Editing a nanobody against TsaE

A surface that places charged side chains beside small nonpolar ones and exposed backbone poses a chemical problem: a binder has to fit it closely while compensating the polar groups for the water they lose. The site studied here, on the tRNA threonylcarbamoyladenosine biosynthesis protein TsaE from an Omnitrophica bacterium, was such a surface, built from helices and a short loop. All structures and binding changes below came from computation, and none was observed in an experiment.

Target sequence: MPGVTRTSKSEEETMGLAARFARHLKKGDIVALKGELGAGKTVFVKGAASALGIDPDSVNSPTFVIMNHYPGKTALYHFDLYRLEKPQEISSVNFDEYFYGDGICFIEWPERLGGLLPENHWLVELRHKSEDQRDLCISYPSNPRQKFSL

Starting nanobody (VHH) sequence: QVQLQESGGGLVQAGGSLRLSCAASGGTFSIRIMGWFRQAPGKEREFVAASHLRYGLTYYADSVRGRFTISRDNAKNTVYLEMNSLKPEDTAVYYCAARVKRRSTFLSAENYDFWGQGTQVTVSS

Modelled complex:
Amino acid sequence: MPGVTRTSKSEEETMGLAARFARHLKKGDIVALKGELGAGKTVFVKGAASALGIDPDSVNSPTFVIMNHYPGKTALYHFDLYRLEKPQEISSVNFDEYFYGDGICFIEWPERLGGLLPENHWLVELRHKSEDQRDLCISYPSNPRQKFSL
Amino acid sequence: QVQLQESGGGLVQAGGSLRLSCAASGGTFSIRIMGWFRQAPGKEREFVAASHLRYGLTYYADSVRGRFTISRDNAKNTVYLEMNSLKPEDTAVYYCAARVKRRSTFLSAENYDFWGQGTQVTVSS
Repeated sequence: MPGVTRTSKSEEETMGLAARFARHLKKGDIVALKGELGAGKTVFVKGAASALGIDPDSVNSPTFVIMNHYPGKTALYHFDLYRLEKPQEISSVNFDEYFYGDGICFIEWPERLGGLLPENHWLVELRHKSEDQRDLCISYPSNPRQKFSL
Repeated sequence: QVQLQESGGGLVQAGGSLRLSCAASGGTFSIRIMGWFRQAPGKEREFVAASHLRYGLTYYADSVRGRFTISRDNAKNTVYLEMNSLKPEDTAVYYCAARVKRRSTFLSAENYDFWGQGTQVTVSS
């Protein structure tokens, strides 16, 4: 099976799942977050941040600033690429400094990166199922047998 | 103003268990995170565990992960630290701390706004 799928019935449950997932993360890991607007990508980052010792209430979407940096034991870099539409806007940011650095990167709207997204990344897909329900699918595309538990 | 009162400390043999309590009063609806720190003689105060009261998320220092459990009773405005498999190196004064302000990390003592007086835990060999 190429990944792990769970249904979440609330933001609190999404945060709990994200926190359990994030305990598997190591320095240099990249987490690509796919989903429609309002699918819970930022809520997922809040939960994951808590597992890294970052107050989930301090985590906000970086849509307008592109990236928020949360220093700590392991730095968390939270990207939201929603507003980067032109190729020159994407190419003007030195993503490699972060993607190949010592922190953990969470990337909302990773589709905007094209070939700049490293092949070795976690993929989290959030799909709207109903008003309060989301399906979360977590996988590692370059190694679909990558083991982890939720 | 938030006030914190710890209880449950004492003397216990290595391998034993203790349960610490921290009761919060005054302005408790503003508390976002409650945590435990400890300080051994001659050492700096170090993080032990924390719980985010609204989300129920918990975090543990590596030295206690798997042995200690933080829990909460929101009706009593109380958090607990259940300490199992205690070791002599767990001997310290344990402090309850509460955080009302938003800050990035909850692992540093400087980012907590209110503190209890501490309760002694002594683990004999």

Residues are numbered sequentially along each chain, without an antibody numbering scheme. A script chose the binder edits and applied them to the template, meaning the best design so far.

The first variant combined p.Thr105Gln and p.Phe106Leu in CDR3, the third binding loop. Both old residues hydrogen-bonded to the backbone of target Gly53, and Phe106 lay against target Gly53, Ile54 and Asp55. The pair seemed to hurt predicted binding badly. The binder could not be placed reliably, so no new contacts could be read and neither edit could be singled out.

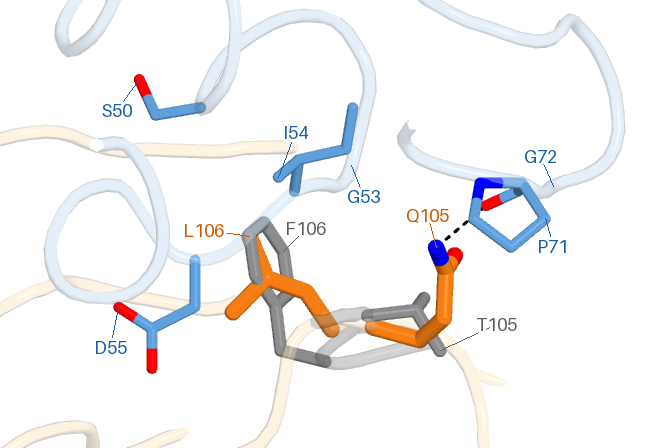
The edits p.Thr105Gln and p.Phe106Leu near target Gly53, Ile54 and Asp55, with old side chains gray, new ones orange and target residues blue. These views use one predicted model apiece and draw its polar contacts as dashes; a bond that most other predictions lack is treated as absent in the text.

Next came p.Tyr55Phe in CDR2 and p.Arg102Met in CDR3. Binder Tyr55 rested on target Met15 and Pro56 and hydrogen-bonded to target Asp57, which binder Arg102 grazed. Against the template, the prediction was far worse, with no dependable bound structure. Removing both a hydroxyl and a positive charge near a carboxylate may have been costly.

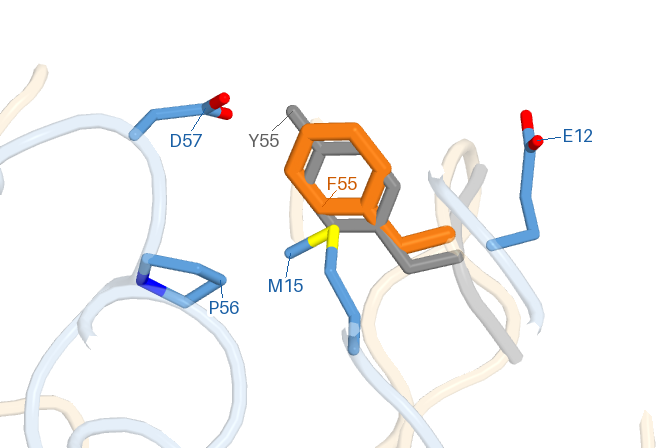
The edit p.Tyr55Phe beside target Met15, Pro56 and Asp57.

The edit p.Tyr55Lys replaced the same ring, together with p.Ser104Lys in CDR3, where serine shared a backbone hydrogen bond with target Asp55. This variant was predicted to lose much affinity. Its placement was uncertain, but lysine would plausibly be a poor substitute for a flat ring against methionine and proline.

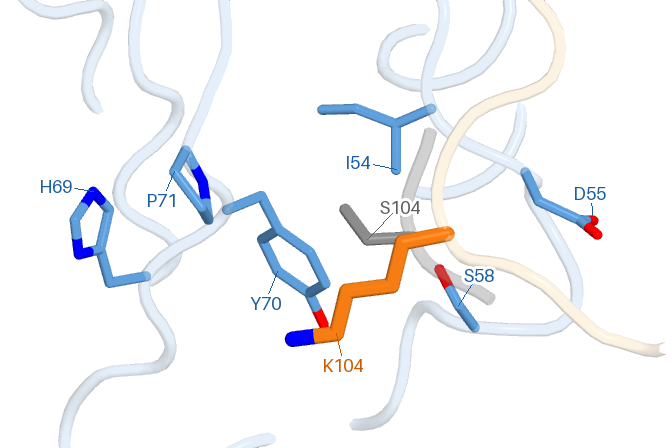
The edit p.Ser104Lys near target Asp55, Ser58 and Tyr70.

The edit p.Ser104Tyr revisited that serine alongside p.Thr58Glu in CDR2, where the binder backbone hydrogen-bonded to target Arg23. The computed result was a large regression from the template. No trustworthy complex emerged, and since both old bonds used the binder's backbone, the contacts did not explain the loss.

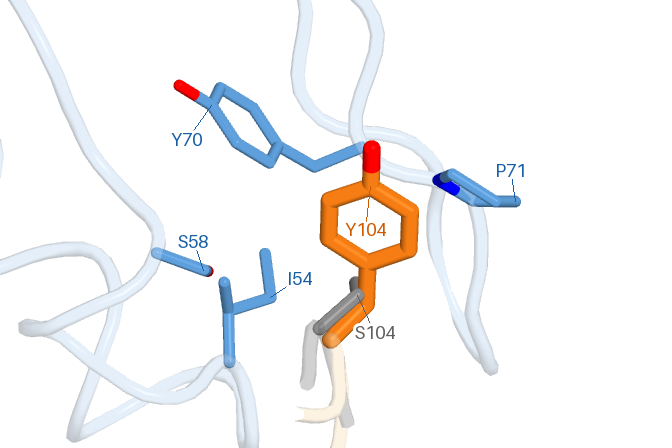
The edit p.Ser104Tyr near target Ser58, Tyr70 and Pro71.

The edits p.Tyr59Lys in CDR2 and p.Leu107Pro in CDR3 changed residues that met at target Gly53, with the tyrosine also covering target Ala51 and Leu52. They appeared to harm modelled binding severely, leaving the binding geometry unresolved. Lost aromatic packing or a loop constrained by proline could have been responsible.

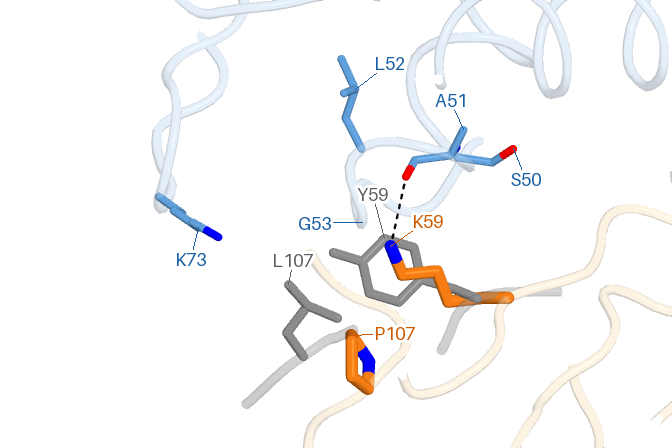
The edits p.Tyr59Lys and p.Leu107Pro around target Ala51, Leu52 and Gly53.

The single edit p.Lys101Arg changed a CDR3 residue with no persistent target contact. Compared with the template, the prediction was better. Arg101 only brushed target Asp55, but binder Arg32 gained a salt bridge to that aspartate, suggesting an indirect benefit through the arrangement of the loops. This variant became the template.

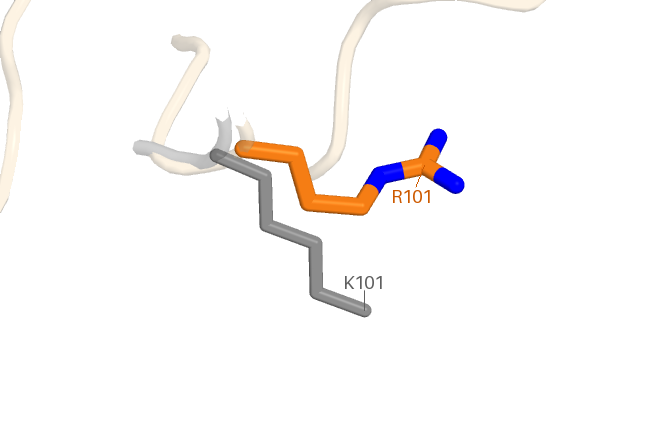
The edit p.Lys101Arg, with no target residue close enough to be drawn.

The edits p.Arg32Glu in CDR1 and p.Arg103His in CDR3 followed. Arg32 formed salt bridges with target Asp55 and Asp57, while Arg103 lightly touched target Asp55 and Ser58. A large loss of affinity was predicted. No reliable arrangement was found, and repulsion between the new glutamate and the aspartates was a likely contributor.

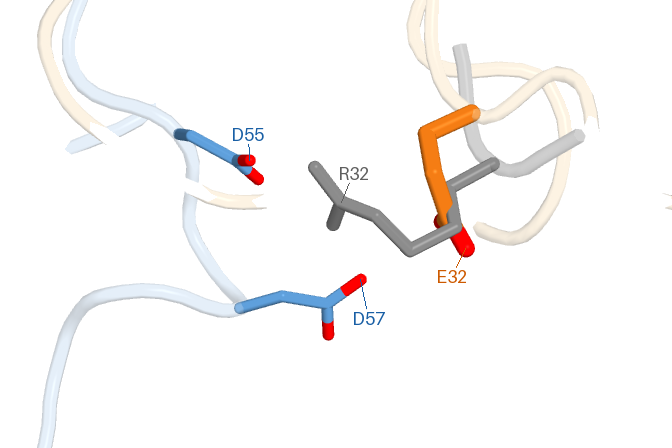
The edit p.Arg32Glu beside target Asp55 and Asp57.

Another variant paired p.Tyr59His with p.Leu107Asn. The tyrosine contacted target Ala51 and Gly53, and the leucine also met that glycine. The model returned a steep regression and no clear binding position. Smaller or more polar side chains may have covered this patch poorly.

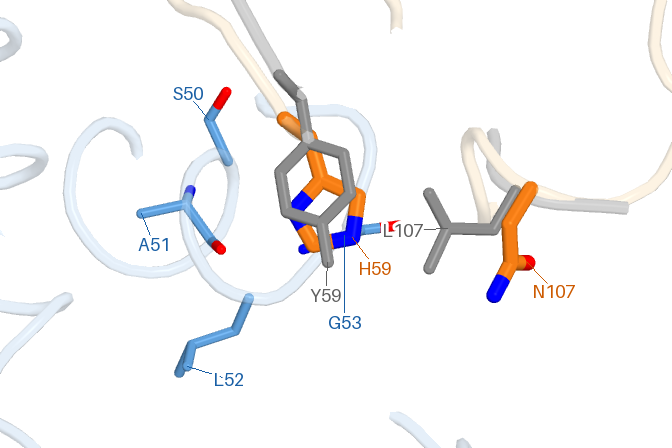
The edits p.Tyr59His and p.Leu107Asn near target Ala51 and Gly53.

The edit p.Tyr59Ile replaced the same tyrosine, while p.Arg99Ile removed a CDR3 arginine that was salt-bridged to target Asp55. Together they seemed to weaken predicted binding. Ile59 kept target Ala51 but lost Gly53, Ile99 made no lasting contact, and binder Tyr55 gained packing against target Asp57. Reduced coverage at position 59 was a possible cause, though inseparable from the change at 99.

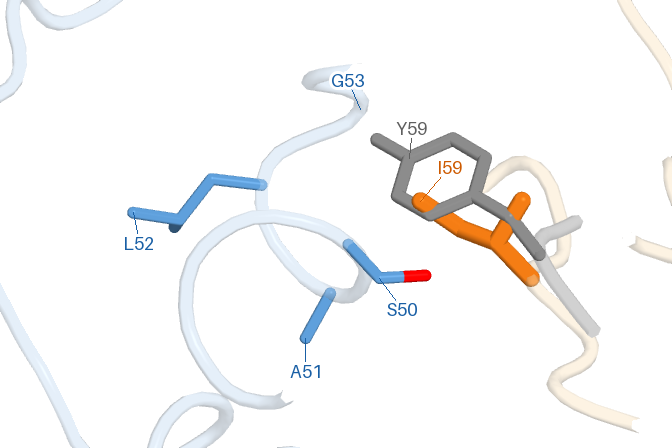
The edit p.Tyr59Ile beside target Ala51, Leu52 and Gly53.

The edit p.Arg54His, at a CDR2 residue skimming target Glu12, came with p.Phe106Leu, where the ring lay across target Ser50, Gly53, Ile54 and Asp55. The prediction was about equivalent to the template, which was retained. His54 remained peripheral, and Leu106 kept the backbone bond and all the packing except that with target Ser50. Elsewhere, binder Tyr55 lost its contact with target Pro56 and its hydrogen bond, and binder Thr105 lost its bond too. Leucine thus looked tolerable at 106, casting suspicion on p.Thr105Gln in the first variant.

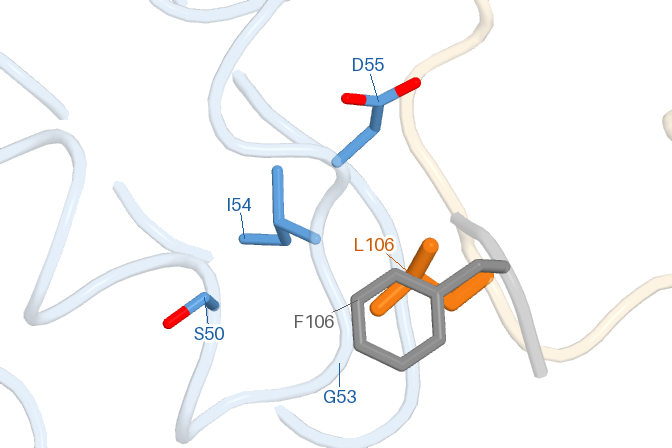
The edit p.Phe106Leu near target Ser50, Gly53, Ile54 and Asp55.

The edit p.Ile33Gly removed a CDR1 side chain that leaned on target Asp55. The variant was predicted to lose a great deal of affinity and could not be positioned with confidence. Glycine probably left a gap and loosened the loop carrying binder Arg32.

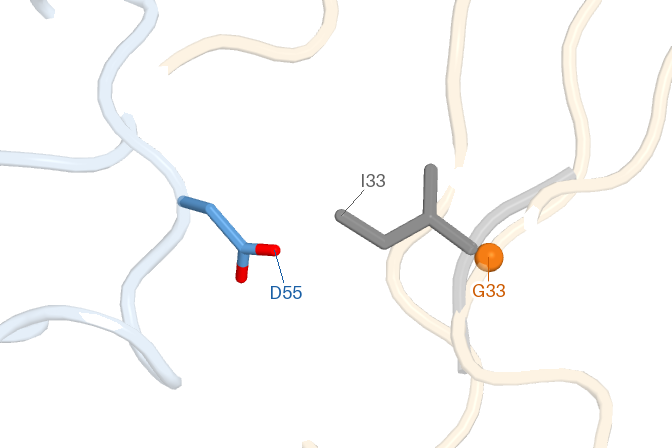
The edit p.Ile33Gly beside target Asp55.

The edits p.Arg99Lys and p.Ser104Asp both altered partners of target Asp55, held by a salt bridge and a backbone hydrogen bond respectively. The computed outcome was an improvement on the template. Lys99 preserved the bridge, whereas Asp104 made only glancing contact, so the contacts offered no clear reason for the gain. Both edits were carried forward.

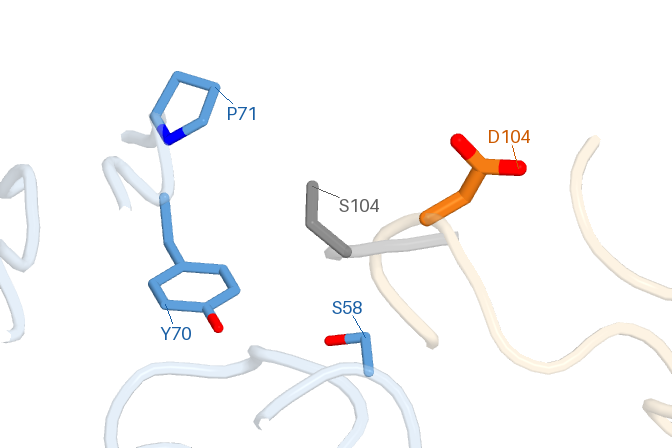
The edit p.Ser104Asp near target Ser58, Tyr70 and Pro71.

Then p.Lys99Leu replaced that bridging lysine, and p.Arg102Lys changed a residue that now lay against target Asp57 and shared a backbone hydrogen bond with target Ser58. The pair seemed to help predicted binding, and both entered the template. Leu99 scarcely reached target Asp55, and Lys102 kept only the packing. However, the backbone of binder Arg103 gained hydrogen bonds to target Asp55 and Ser58, and binder Asp104 paired its backbone with that of target Asp55. Binder His52 and Phe106 lost packing against target Asp57 and Asp55 respectively. A better seated CDR3 backbone may have outweighed these losses and that of the salt bridge.

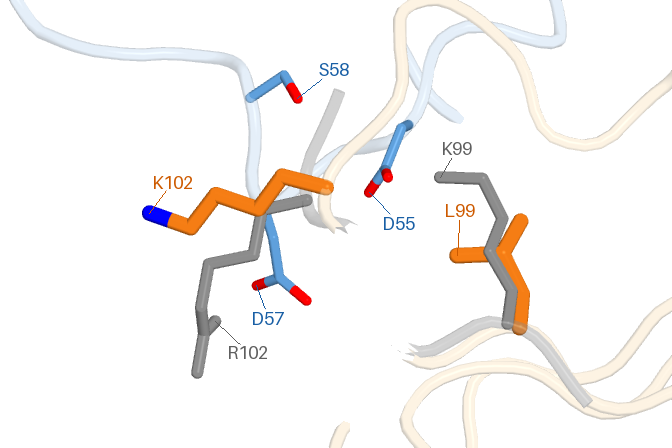
The edits p.Lys99Leu and p.Arg102Lys near target Asp55, Asp57 and Ser58.

The edit p.Arg32Phe, made alone, replaced the arginine bridging target Asp55 and Asp57. Relative to the template, the prediction was far worse, and no credible complex formed. An uncharged ring cannot make salt bridges, so this result and the earlier glutamate variant both suggested a need for positive charge here.

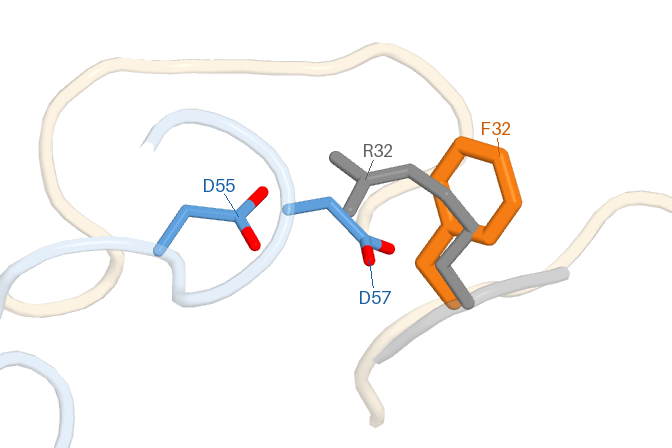
The edit p.Arg32Phe beside target Asp55 and Asp57.

The edits p.Arg103Ser and p.Leu107Asp changed the arginine whose backbone bonded to target Asp55 and Ser58 and the leucine resting on target Gly53. Predicted affinity fell sharply. Ser103 kept only the bond to target Asp55, Asp107 hardly met the glycine, and binder Thr105 lost its hydrogen bond. Wider packing by binder Tyr59 and a new salt bridge from binder Asp62 to target Lys73 did not compensate. The CDR3 loop had probably lost some of its fit.

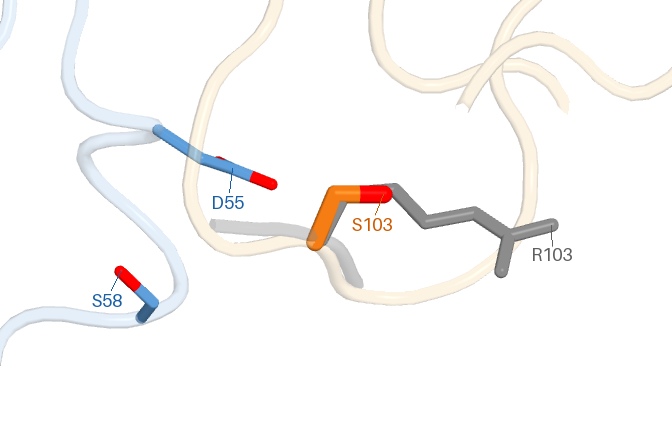
The edit p.Arg103Ser near target Asp55 and Ser58.

The edits p.Ile33Leu and p.Tyr59Leu replaced an isoleucine now just grazing target Asp55 and Pro56 and the tyrosine lying on target Ala51. This was a large computed regression. Leu33 had no stable contact, Leu59 still met the alanine, and binder Phe106 regained packing against target Asp55. Such modest changes did not explain the size of the loss.

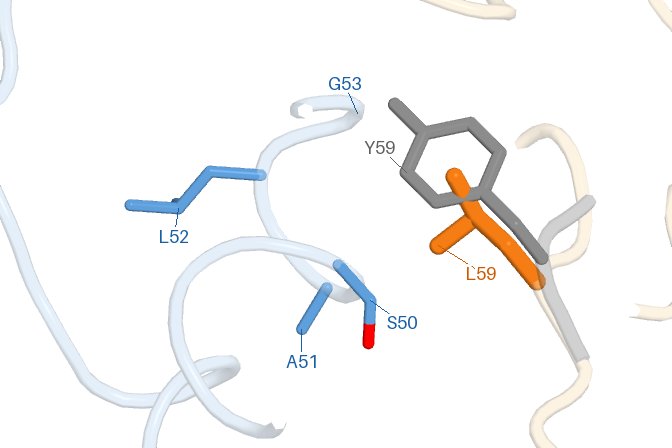
The edit p.Tyr59Leu beside target Ala51, Leu52 and Gly53.

The edit p.Leu57Arg changed a CDR2 leucine nestled against target Met15 and Pro56. It appeared to damage modelled binding greatly, and the binder's position became uncertain. A long, charged side chain was probably ill suited to this nonpolar patch.

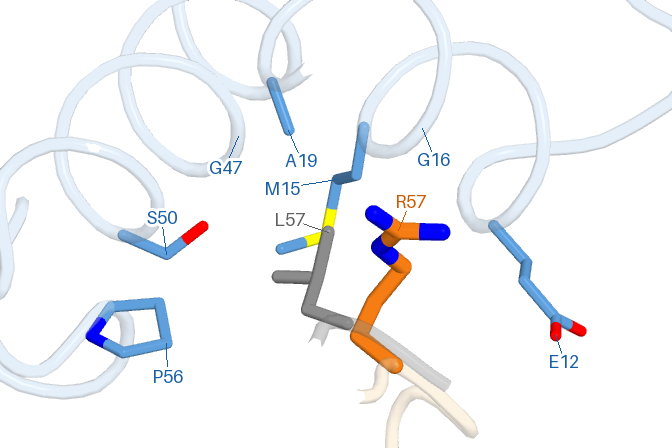
The edit p.Leu57Arg among target Met15, Ala19, Ser50 and Pro56.

The edit p.His52Thr replaced a CDR2 histidine that touched target Pro56 and hydrogen-bonded to target Asp57. Against the template, the prediction was worse. Thr52 kept the proline contact but lost the bond, while binder Tyr59 gained contact with target Gly53. Threonine was probably too short to reach the aspartate.

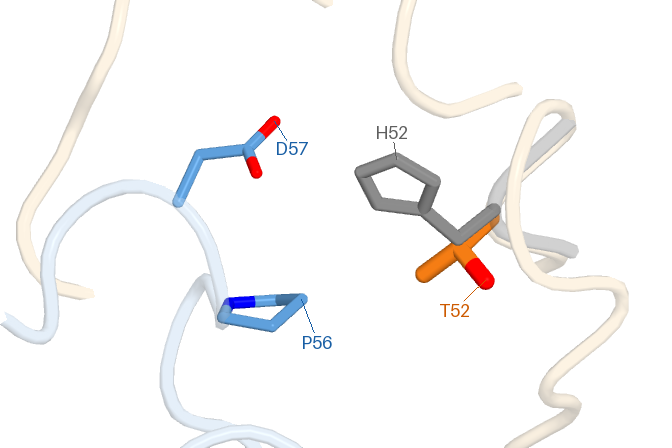
The edit p.His52Thr beside target Pro56 and Asp57.

The best design overall carried p.Arg99Leu (by way of lysine), p.Lys101Arg, p.Arg102Lys and p.Ser104Asp, all in CDR3. It was predicted to be far better than the starting nanobody, with a confidently modelled interface.

Final sequence: QVQLQESGGGLVQAGGSLRLSCAASGGTFSIRIMGWFRQAPGKEREFVAASHLRYGLTYYADSVRGRFTISRDNAKNTVYLEMNSLKPEDTAVYYCAALVRKRDTFLSAENYDFWGQGTQVTVSS

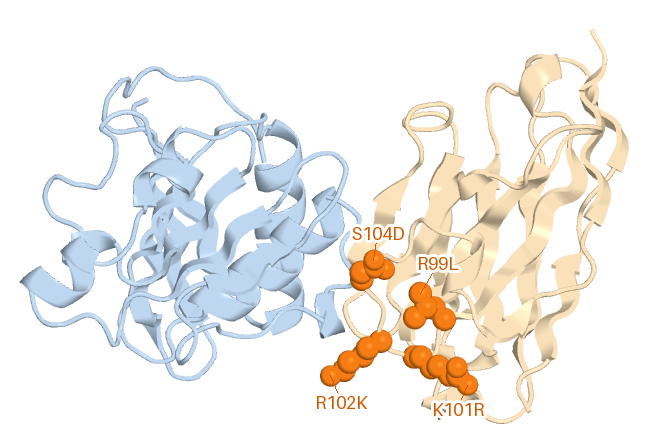
The whole final complex, with the target pale blue, the binder pale orange and side chains that differ from the start as orange spheres.

The predictions favored a binder that met target Asp55 and Asp57 with a well placed positive charge and hydrogen-bonding side chains: Arg32 bridged both, while His52 and Tyr55 bonded to the latter. Target Met15 and Pro56 called for nonpolar surface, supplied by binder Leu57 and the Tyr55 ring. Around target Ala51 and Gly53, the favored binder residues were Tyr59, Thr105, a hydrophobic phenylalanine or leucine at 106, and Leu107, although these were tested only in paired edits. Backbone hydrogen bonds from binder positions 103, 104 and 106 completed the interface, and a salt bridge from position 99 was dispensable.

On the binder, the predictions argued against removing or reversing the charge at 32, putting a charge at 57, shortening His52, or replacing Ile33 despite its light contact. Less directly, they also favored keeping the tyrosines at 55 and 59 and avoiding proline or polar side chains at 107.